The starting design is a nanobody that lies against 7,8-dihydroneopterin aldolase from Nitriliruptoria, using its framework as well as its CDR loops.

Target: MGAGDRIELVGLRAYGRHGVQPEEHTRGQPFVVDVTLSVDLRGAGASDALRDTVDYGALADRVRAAITDTRFDLIEALAEHVAGLALDEPRVEEASVRVAKPHAPVPADVGEVAVSVTRSRESAS

Starting nanobody: QVQLQESGGGLVQPGGSLRLSCAASGSTSSILLYGWYRQPPGKQREWVATIFLGGSTQYADSVKGRFAISRDNAKNTVYLQMNDLKPEDTAVYYCNALWPTIYSWGQGTQVTVSS

A model of the two together, with the target as the first chain:
């Protein structure tokens, strides 16, 4: 196990239509997603071989597509979906996902609304 | 602990149909969602479909209108009905399940679409 090794996708921004309010469905809004992958990077670092690491470019494209091409009522569900996409990669042992609505239509004066989830892979036996 | 076993794969001609099953055992009352993923030959695994505890579903664009995910909670089983199969659907299909904070994965079932 790579002692705390991680791959981070930070600040992935795209427009989506997630939310329960009618204007969220019709106009959409930006979402910002951060994904942190717990992955043993020692093999890739030693080999300098692309096949030994997570294809984080492809993952970023899949996360962007998830923001734009799905529609959930709750950003908790979007975060869960993104976590599942991340853990689809066999090398990923744990994924932490933060989904933020920087312009959420809430009555309070908050800077943003965000949820974070952390999910892991069951160890193979 | 949740264990998953896929079945129902096989060889099918283009345009045909298959129904995949994924039986869950162990701590099955804690399962919150199921998903299907696939790994085409020589390619990375890709997401296919998800079904949430409340019954809502999501699909990859490449399978929308052709595939349907469903679950039978009494049997602790998730299904993937695959219609109008294409050579591009050839892959090992894997199910997964989320139980509280842990995803478990099955070992896969081969689907081959070839004339």

Numbering runs sequentially along each chain, without an antibody scheme. All structures and outcomes here come from a model's predictions, not from experiments.

The nanobody's framework residues Tyr37, Arg45, Trp47 and Trp105 cover a target helix from His81 to Asp88, where Arg45 forms a salt bridge. In CDR2, Phe52 and Gln58 rest on the target's Phe72 loop. CDR3 runs alongside the target's final strand, pairing backbone to backbone with Ser120 and Glu122. This design is the current lead until a candidate improves on it.

The first candidate combines L98S and Y103L in CDR3, and is predicted to weaken binding sharply. In the lead, Leu98 packs against the target's Glu80. Tyr103 hydrogen-bonds to that glutamate, lies against the target's Gly84, Leu87 and Arg119, and takes part in the backbone pairing. With both side chains smaller, the model cannot place the nanobody reliably, perhaps because too much packing is lost.

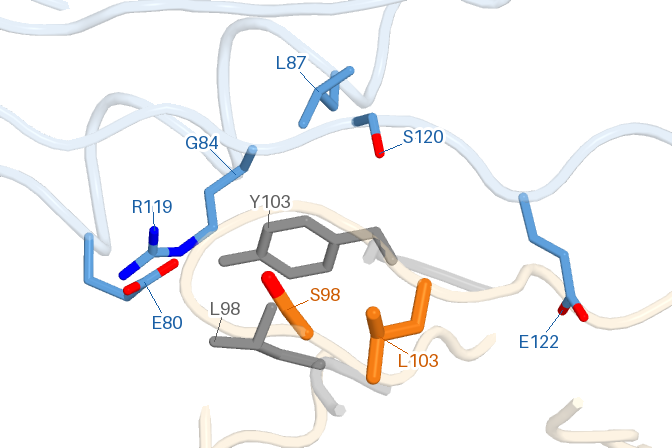
L98S and Y103L overlaid on the lead's pose near target Glu80, Gly84 and Leu87, with old side chains gray, new ones orange and target residues blue. Dashes in these pictures mark polar contacts in a single prediction; only those that persist from model to model count as bonds in the text.

Pairing Q58E with Y103F is also predicted to weaken binding greatly. One swap puts a negative charge beside the target's Phe72, and the other removes the hydroxyl from the ring near its Glu80. No dependable pose emerges, and this candidate alone cannot separate the two effects.

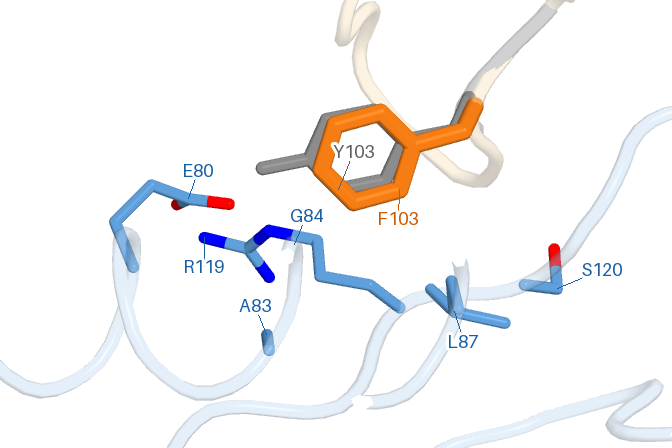
Y103F overlaid on the lead's pose near target Glu80, Gly84 and Leu87.

With L98R and Y103W, predicted binding is much weaker. Arginine could in principle pair with the target's Glu80, and tryptophan keeps an aromatic ring, but the model settles on no arrangement. The added bulk may be hard to fit between helix and strand.

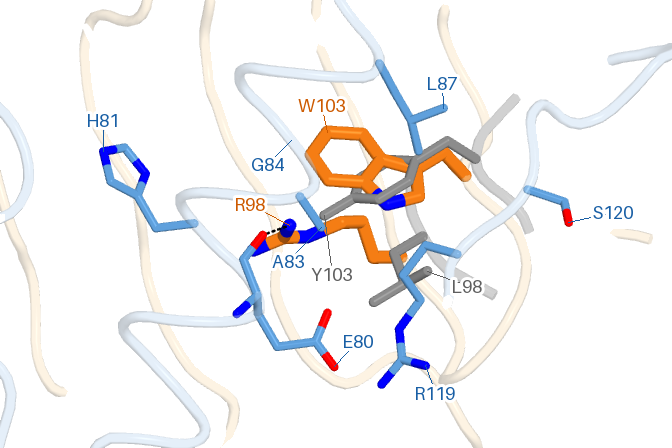
L98R and Y103W near target Glu80, Leu87 and Arg119.

Q58E on its own is predicted to weaken binding severely. The lead's neutral Gln58 packs on the target's Phe72, whereas the glutamate version has no trustworthy pose. Size hardly changes, so charge is the likely problem. This swap could by itself account for the earlier result with Y103F.

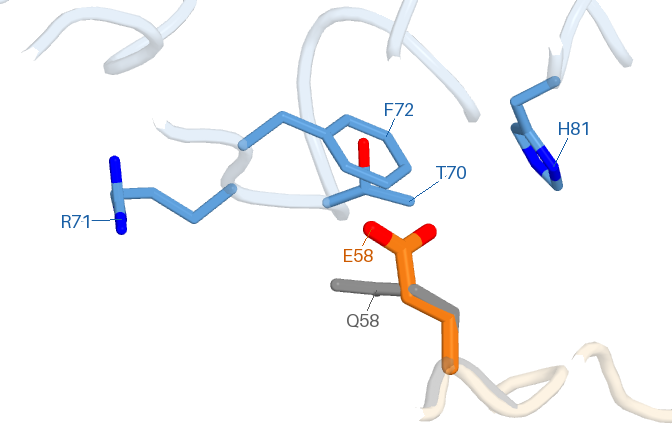
Q58E overlaid on the lead's pose near target Thr70, Arg71 and Phe72.

Next comes T50D in CDR2, predicted to weaken binding by a wide margin. Thr50 only grazes the target's His81, yet with aspartate the docking becomes uncertain. A charge at a sheltered position may give up water without finding an adequate partner.

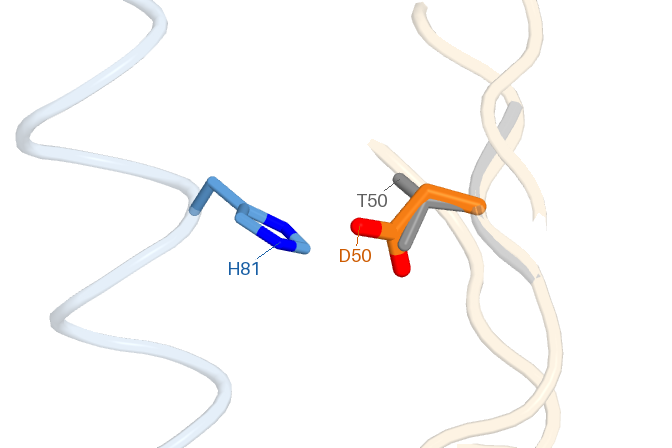
T50D overlaid on the lead's pose near target His81.

W99Y in CDR3 leaves predicted binding about the same. Trp99 packs against the target's Glu122, and tyrosine keeps that contact while adding a hydrogen bond. The nanobody's Gln1 also reaches Glu122. New contacts need not bring a net gain, and the swap is not kept.

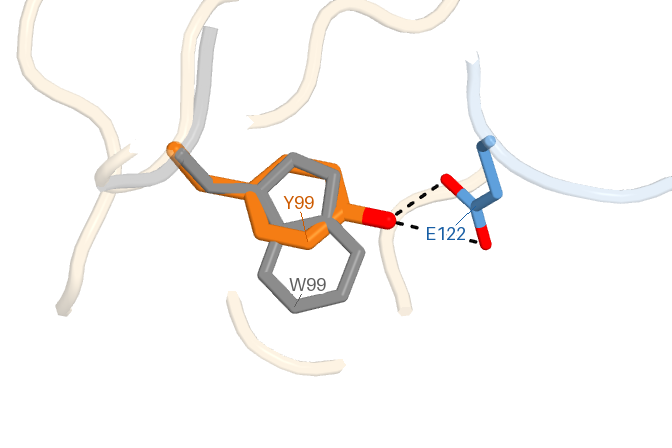
W99Y beside target Glu122.

Y103V is predicted to weaken binding markedly, and the model loses its clear pose. Short, branched valine probably cannot span the target surface from Gly84 and Leu87 to Arg119 as the tyrosine ring does.

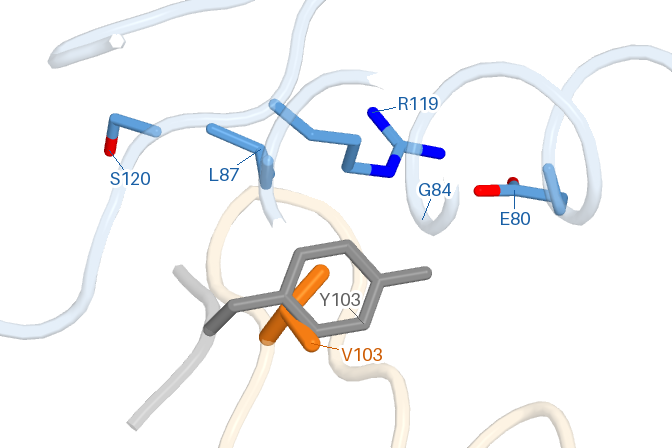
Y103V near target Gly84, Leu87 and Arg119.

For L98F, the prediction is a large weakening of binding. Leucine's contact with the target's Glu80 gives way to an unresolved interface. Both side chains are hydrophobic, which suggests that shape matters here.

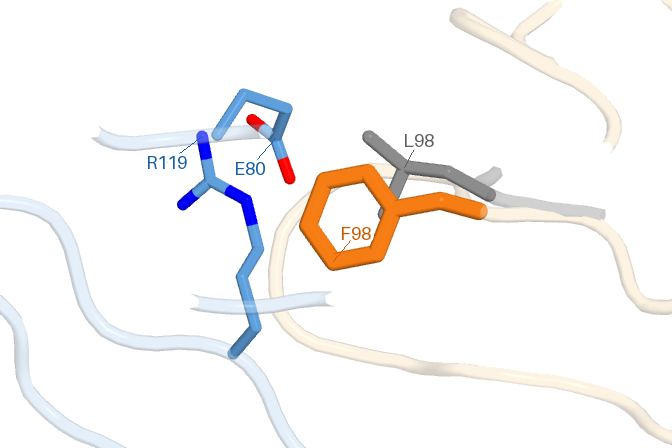
L98F overlaid on the lead's pose near target Glu80 and Arg119.

Y103H is predicted to weaken binding substantially, with no credible pose. Histidine keeps a flat ring, but a smaller and more polar one, which may be a poor match for the target's Gly84 and Leu87.

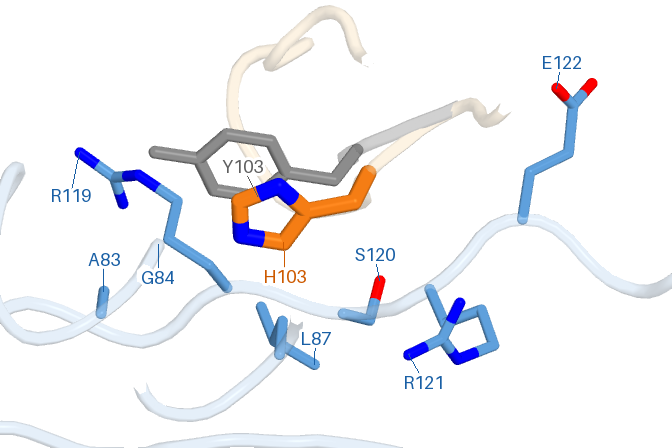
Y103H overlaid on the lead's pose near target Gly84, Leu87 and Arg119.

T50S together with Y103D gives far weaker predicted binding, and the placement is again unreliable. Serine trims a methyl group near the target's His81. Aspartate replaces a ring with a negative charge near its Glu80 and Leu87, which looks the more disruptive change, although neither is tested alone.

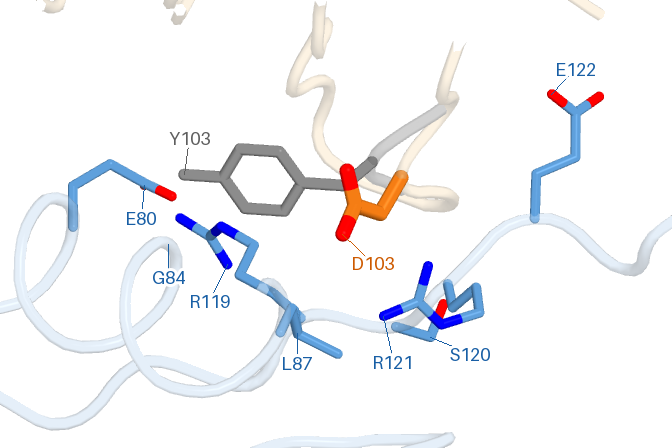
Y103D overlaid on the lead's pose near target Glu80, Leu87 and Arg119.

The combination of S56G in CDR2 and Y103F is predicted to strengthen binding. Position 56 has no lasting target contact before or after. Phe103 gives up the hydrogen bonds to the target's Glu80 but keeps the backbone pairing and the packing on Gly84, Leu87 and Arg119, and adds Ala83. The nanobody's Leu98 eases away from Glu80. The ring thus appears to matter more than the hydroxyl, though the gain belongs to the pair. Both swaps enter the current lead.

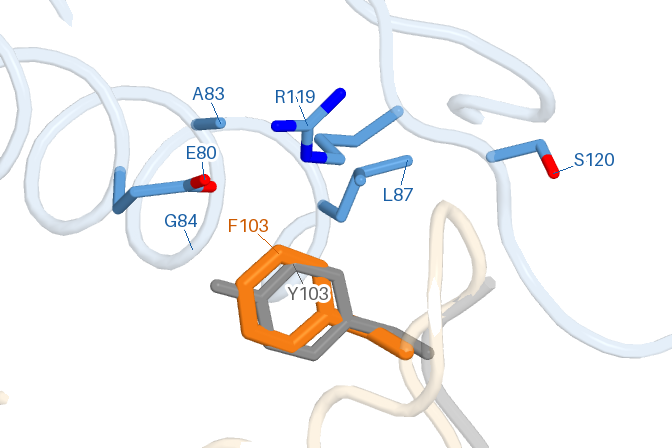
Y103F among target Glu80, Ala83, Gly84, Leu87 and Arg119.

Adding L32K in CDR1 is predicted to strengthen binding further. Leu32 makes no regular contact, whereas the longer, positive lysine forms a salt bridge with the target's Glu80. That attraction seems to outweigh the nearby like charge of the target's Arg119. This candidate becomes the current lead.

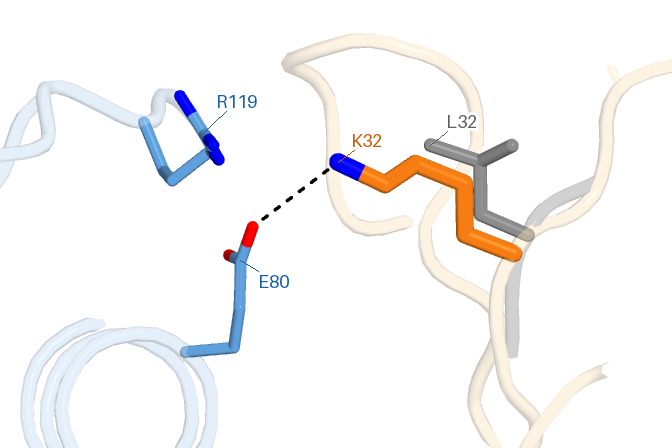
L32K near target Glu80 and Arg119.

With Y34F in CDR1 and T57I in CDR2, predicted binding strengthens. Both swaps remove a hydroxyl, and neither position touches the target consistently in either form. Elsewhere, the nanobody's Val2 gains a backbone hydrogen bond to the target's Glu122, and Trp105 regains its packing on Arg121. The effect may be indirect, as contacts at the swapped sites do not explain it. Both are carried forward.

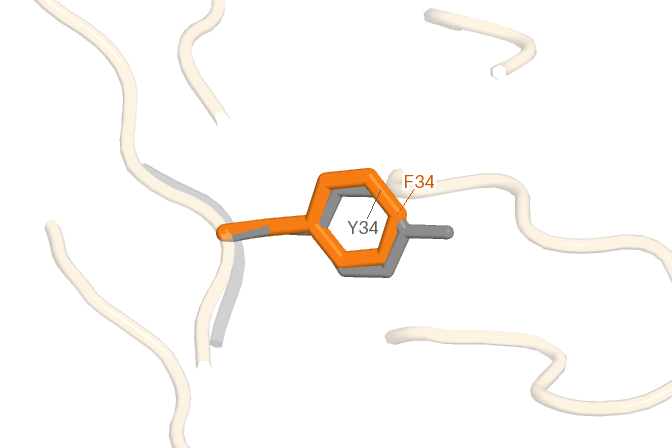
Y34F, with no target residue close enough to be drawn.

L98I with I102F is predicted to weaken binding drastically. In the current lead, Leu98 just brushes the target's Glu80 and Arg119, while Ile102 packs on its Arg121 and Glu122. The candidate has no well-defined pose. Either altered branching or a larger ring could disturb how CDR3 lies along the strand.

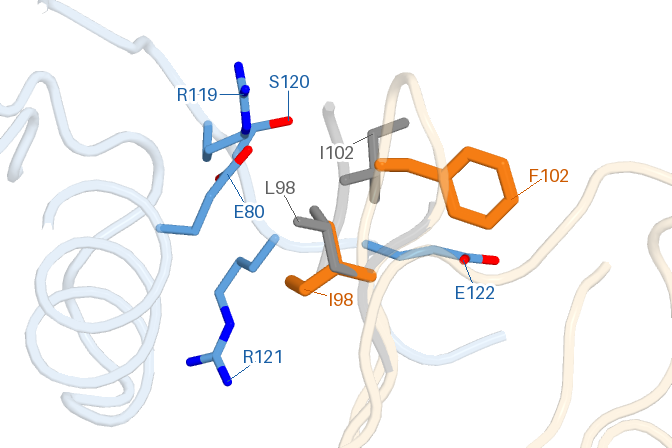
L98I and I102F overlaid on the lead's pose near target Glu80, Arg119, Arg121 and Glu122.

Q58I makes little difference to predicted binding. By now Gln58 packs on the target's Thr70 and Phe72 and hydrogen-bonds to the Arg71 backbone. Isoleucine trades that bond for packing on His81. Elsewhere, the nanobody's Gln1 hydrogen-bonds to the target's Glu122, and Arg45 approaches the like-charged Arg121. Gains and losses appear to cancel, so glutamine stays.

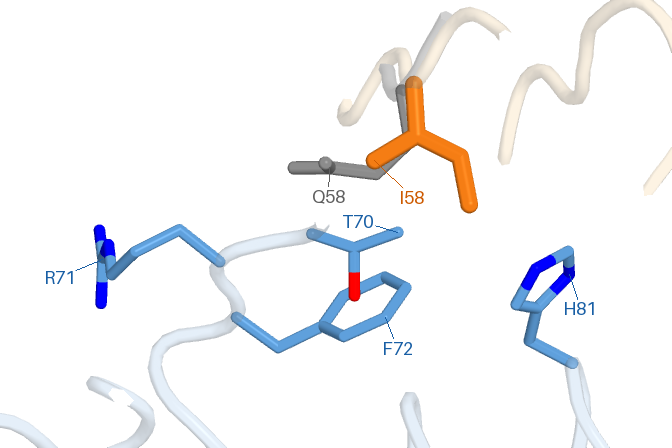
Q58I among target Thr70, Arg71, Phe72 and His81.

Combining Q58E and I102V is predicted to weaken binding heavily, leaving no convincing pose. Valine shortens the side chain lying on the target's Arg121 and Glu122. Glutamate lacks the amide hydrogens that glutamine can offer the target's Arg71 backbone. Given the earlier result for Q58E alone, little can be concluded about valine.

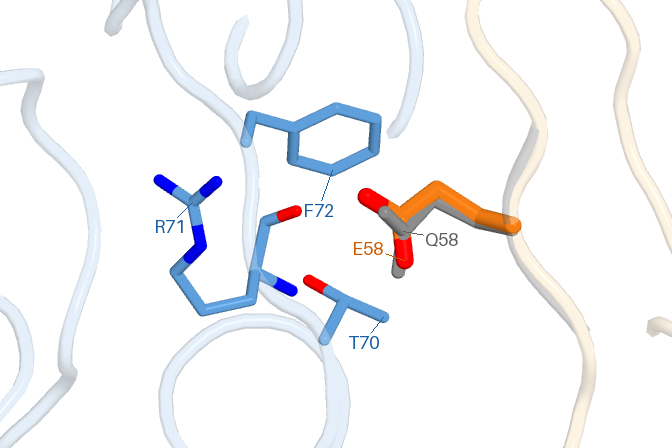
Q58E overlaid on the lead's pose near target Thr70, Arg71 and Phe72.

For F52Y with F103L, predicted binding is again much weaker, and the docking is uncertain. The first swap adds a hydroxyl to a ring packed on the target's Phe72 and Ala77. The second removes the ring covering its Ala83, Gly84 and Leu87. The result fits a need for a ring at 103, but either swap could contribute.

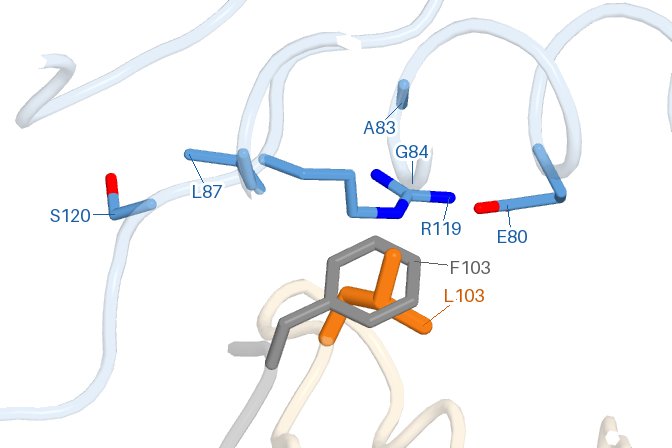
F103L near target Ala83, Gly84, Leu87 and Arg119.

Three adjacent CDR3 swaps, W99V, P100G and T101D, are together predicted to strengthen binding. Position 99 now has no persistent contact with either side chain, and position 100 only skims the target's Arg119. Asp101 keeps threonine's packing on Arg119 and its backbone bond to the target's Ser120, and adds a salt bridge to Arg119. The nanobody's Lys32 loses its bridge to Glu80. The new charge pair is a plausible contributor, as is glycine's flexibility, but neither is isolated. All three join the current lead.

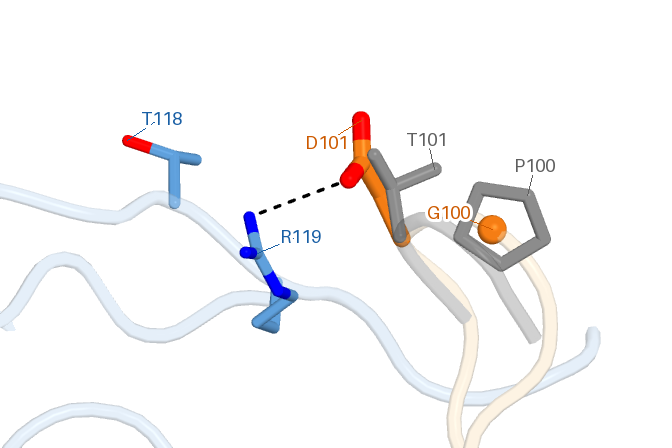
P100G and T101D near target Thr118 and Arg119.

L98H is predicted to weaken binding considerably. Where leucine makes only glancing contact, histidine packs on the target's Glu80 and hydrogen-bonds to it. However, the nanobody loses hydrogen bonds from Tyr37 to the target's Gly84 backbone and from Gln44 to its Asp55, along with Asp101's packing on Arg119. The local gain seems to come at the expense of the wider fit, so leucine stays.

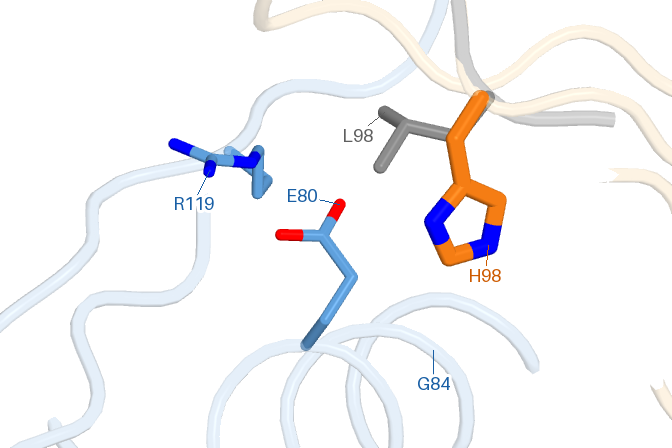
L98H near target Glu80, Gly84 and Arg119.

The best design overall carries L32K, Y34F, S56G, T57I, W99V, P100G, T101D and Y103F. Its interface is modelled with confidence, and it is predicted to bind far more strongly than the start.

Final nanobody: QVQLQESGGGLVQPGGSLRLSCAASGSTSSIKLFGWYRQPPGKQREWVATIFLGGGIQYADSVKGRFAISRDNAKNTVYLQMNDLKPEDTAVYYCNALVGDIFSWGQGTQVTVSS

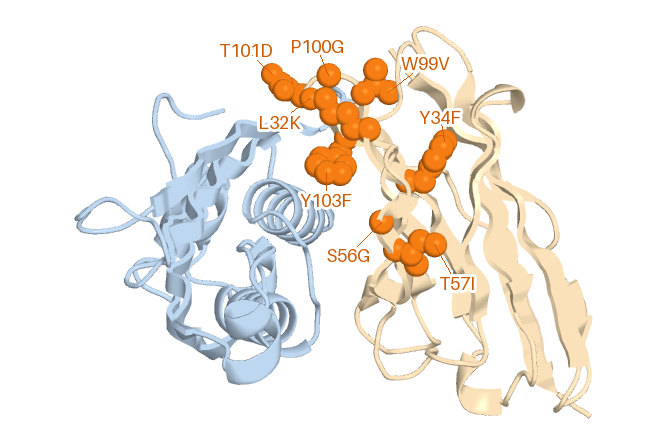
The whole final complex, with the target pale blue, the nanobody pale orange and side chains that differ from the start as orange spheres.

Against this target, the predictions favor a CDR3 that pairs its backbone with Ser120 and Glu122 and sets a phenylalanine, or a tyrosine, at 103 against Gly84, Leu87 and Arg119. The nanobody's unchanged Tyr37, Arg45, Trp47 and Trp105 cover the same helix, while Phe52 and an uncharged residue at 58 meet the target's Phe72 loop. The favored design also has isoleucine at 102, aspartate at 101 facing the target's Arg119, and lysine at 32, although that lysine's salt bridge to Glu80 does not persist.

The predictions argue against a negative charge at nanobody positions 50 or 58, and against a small or polar replacement for the ring at 103. They also favor keeping Leu98: it makes little contact, yet every candidate that replaces it is predicted to bind much more weakly.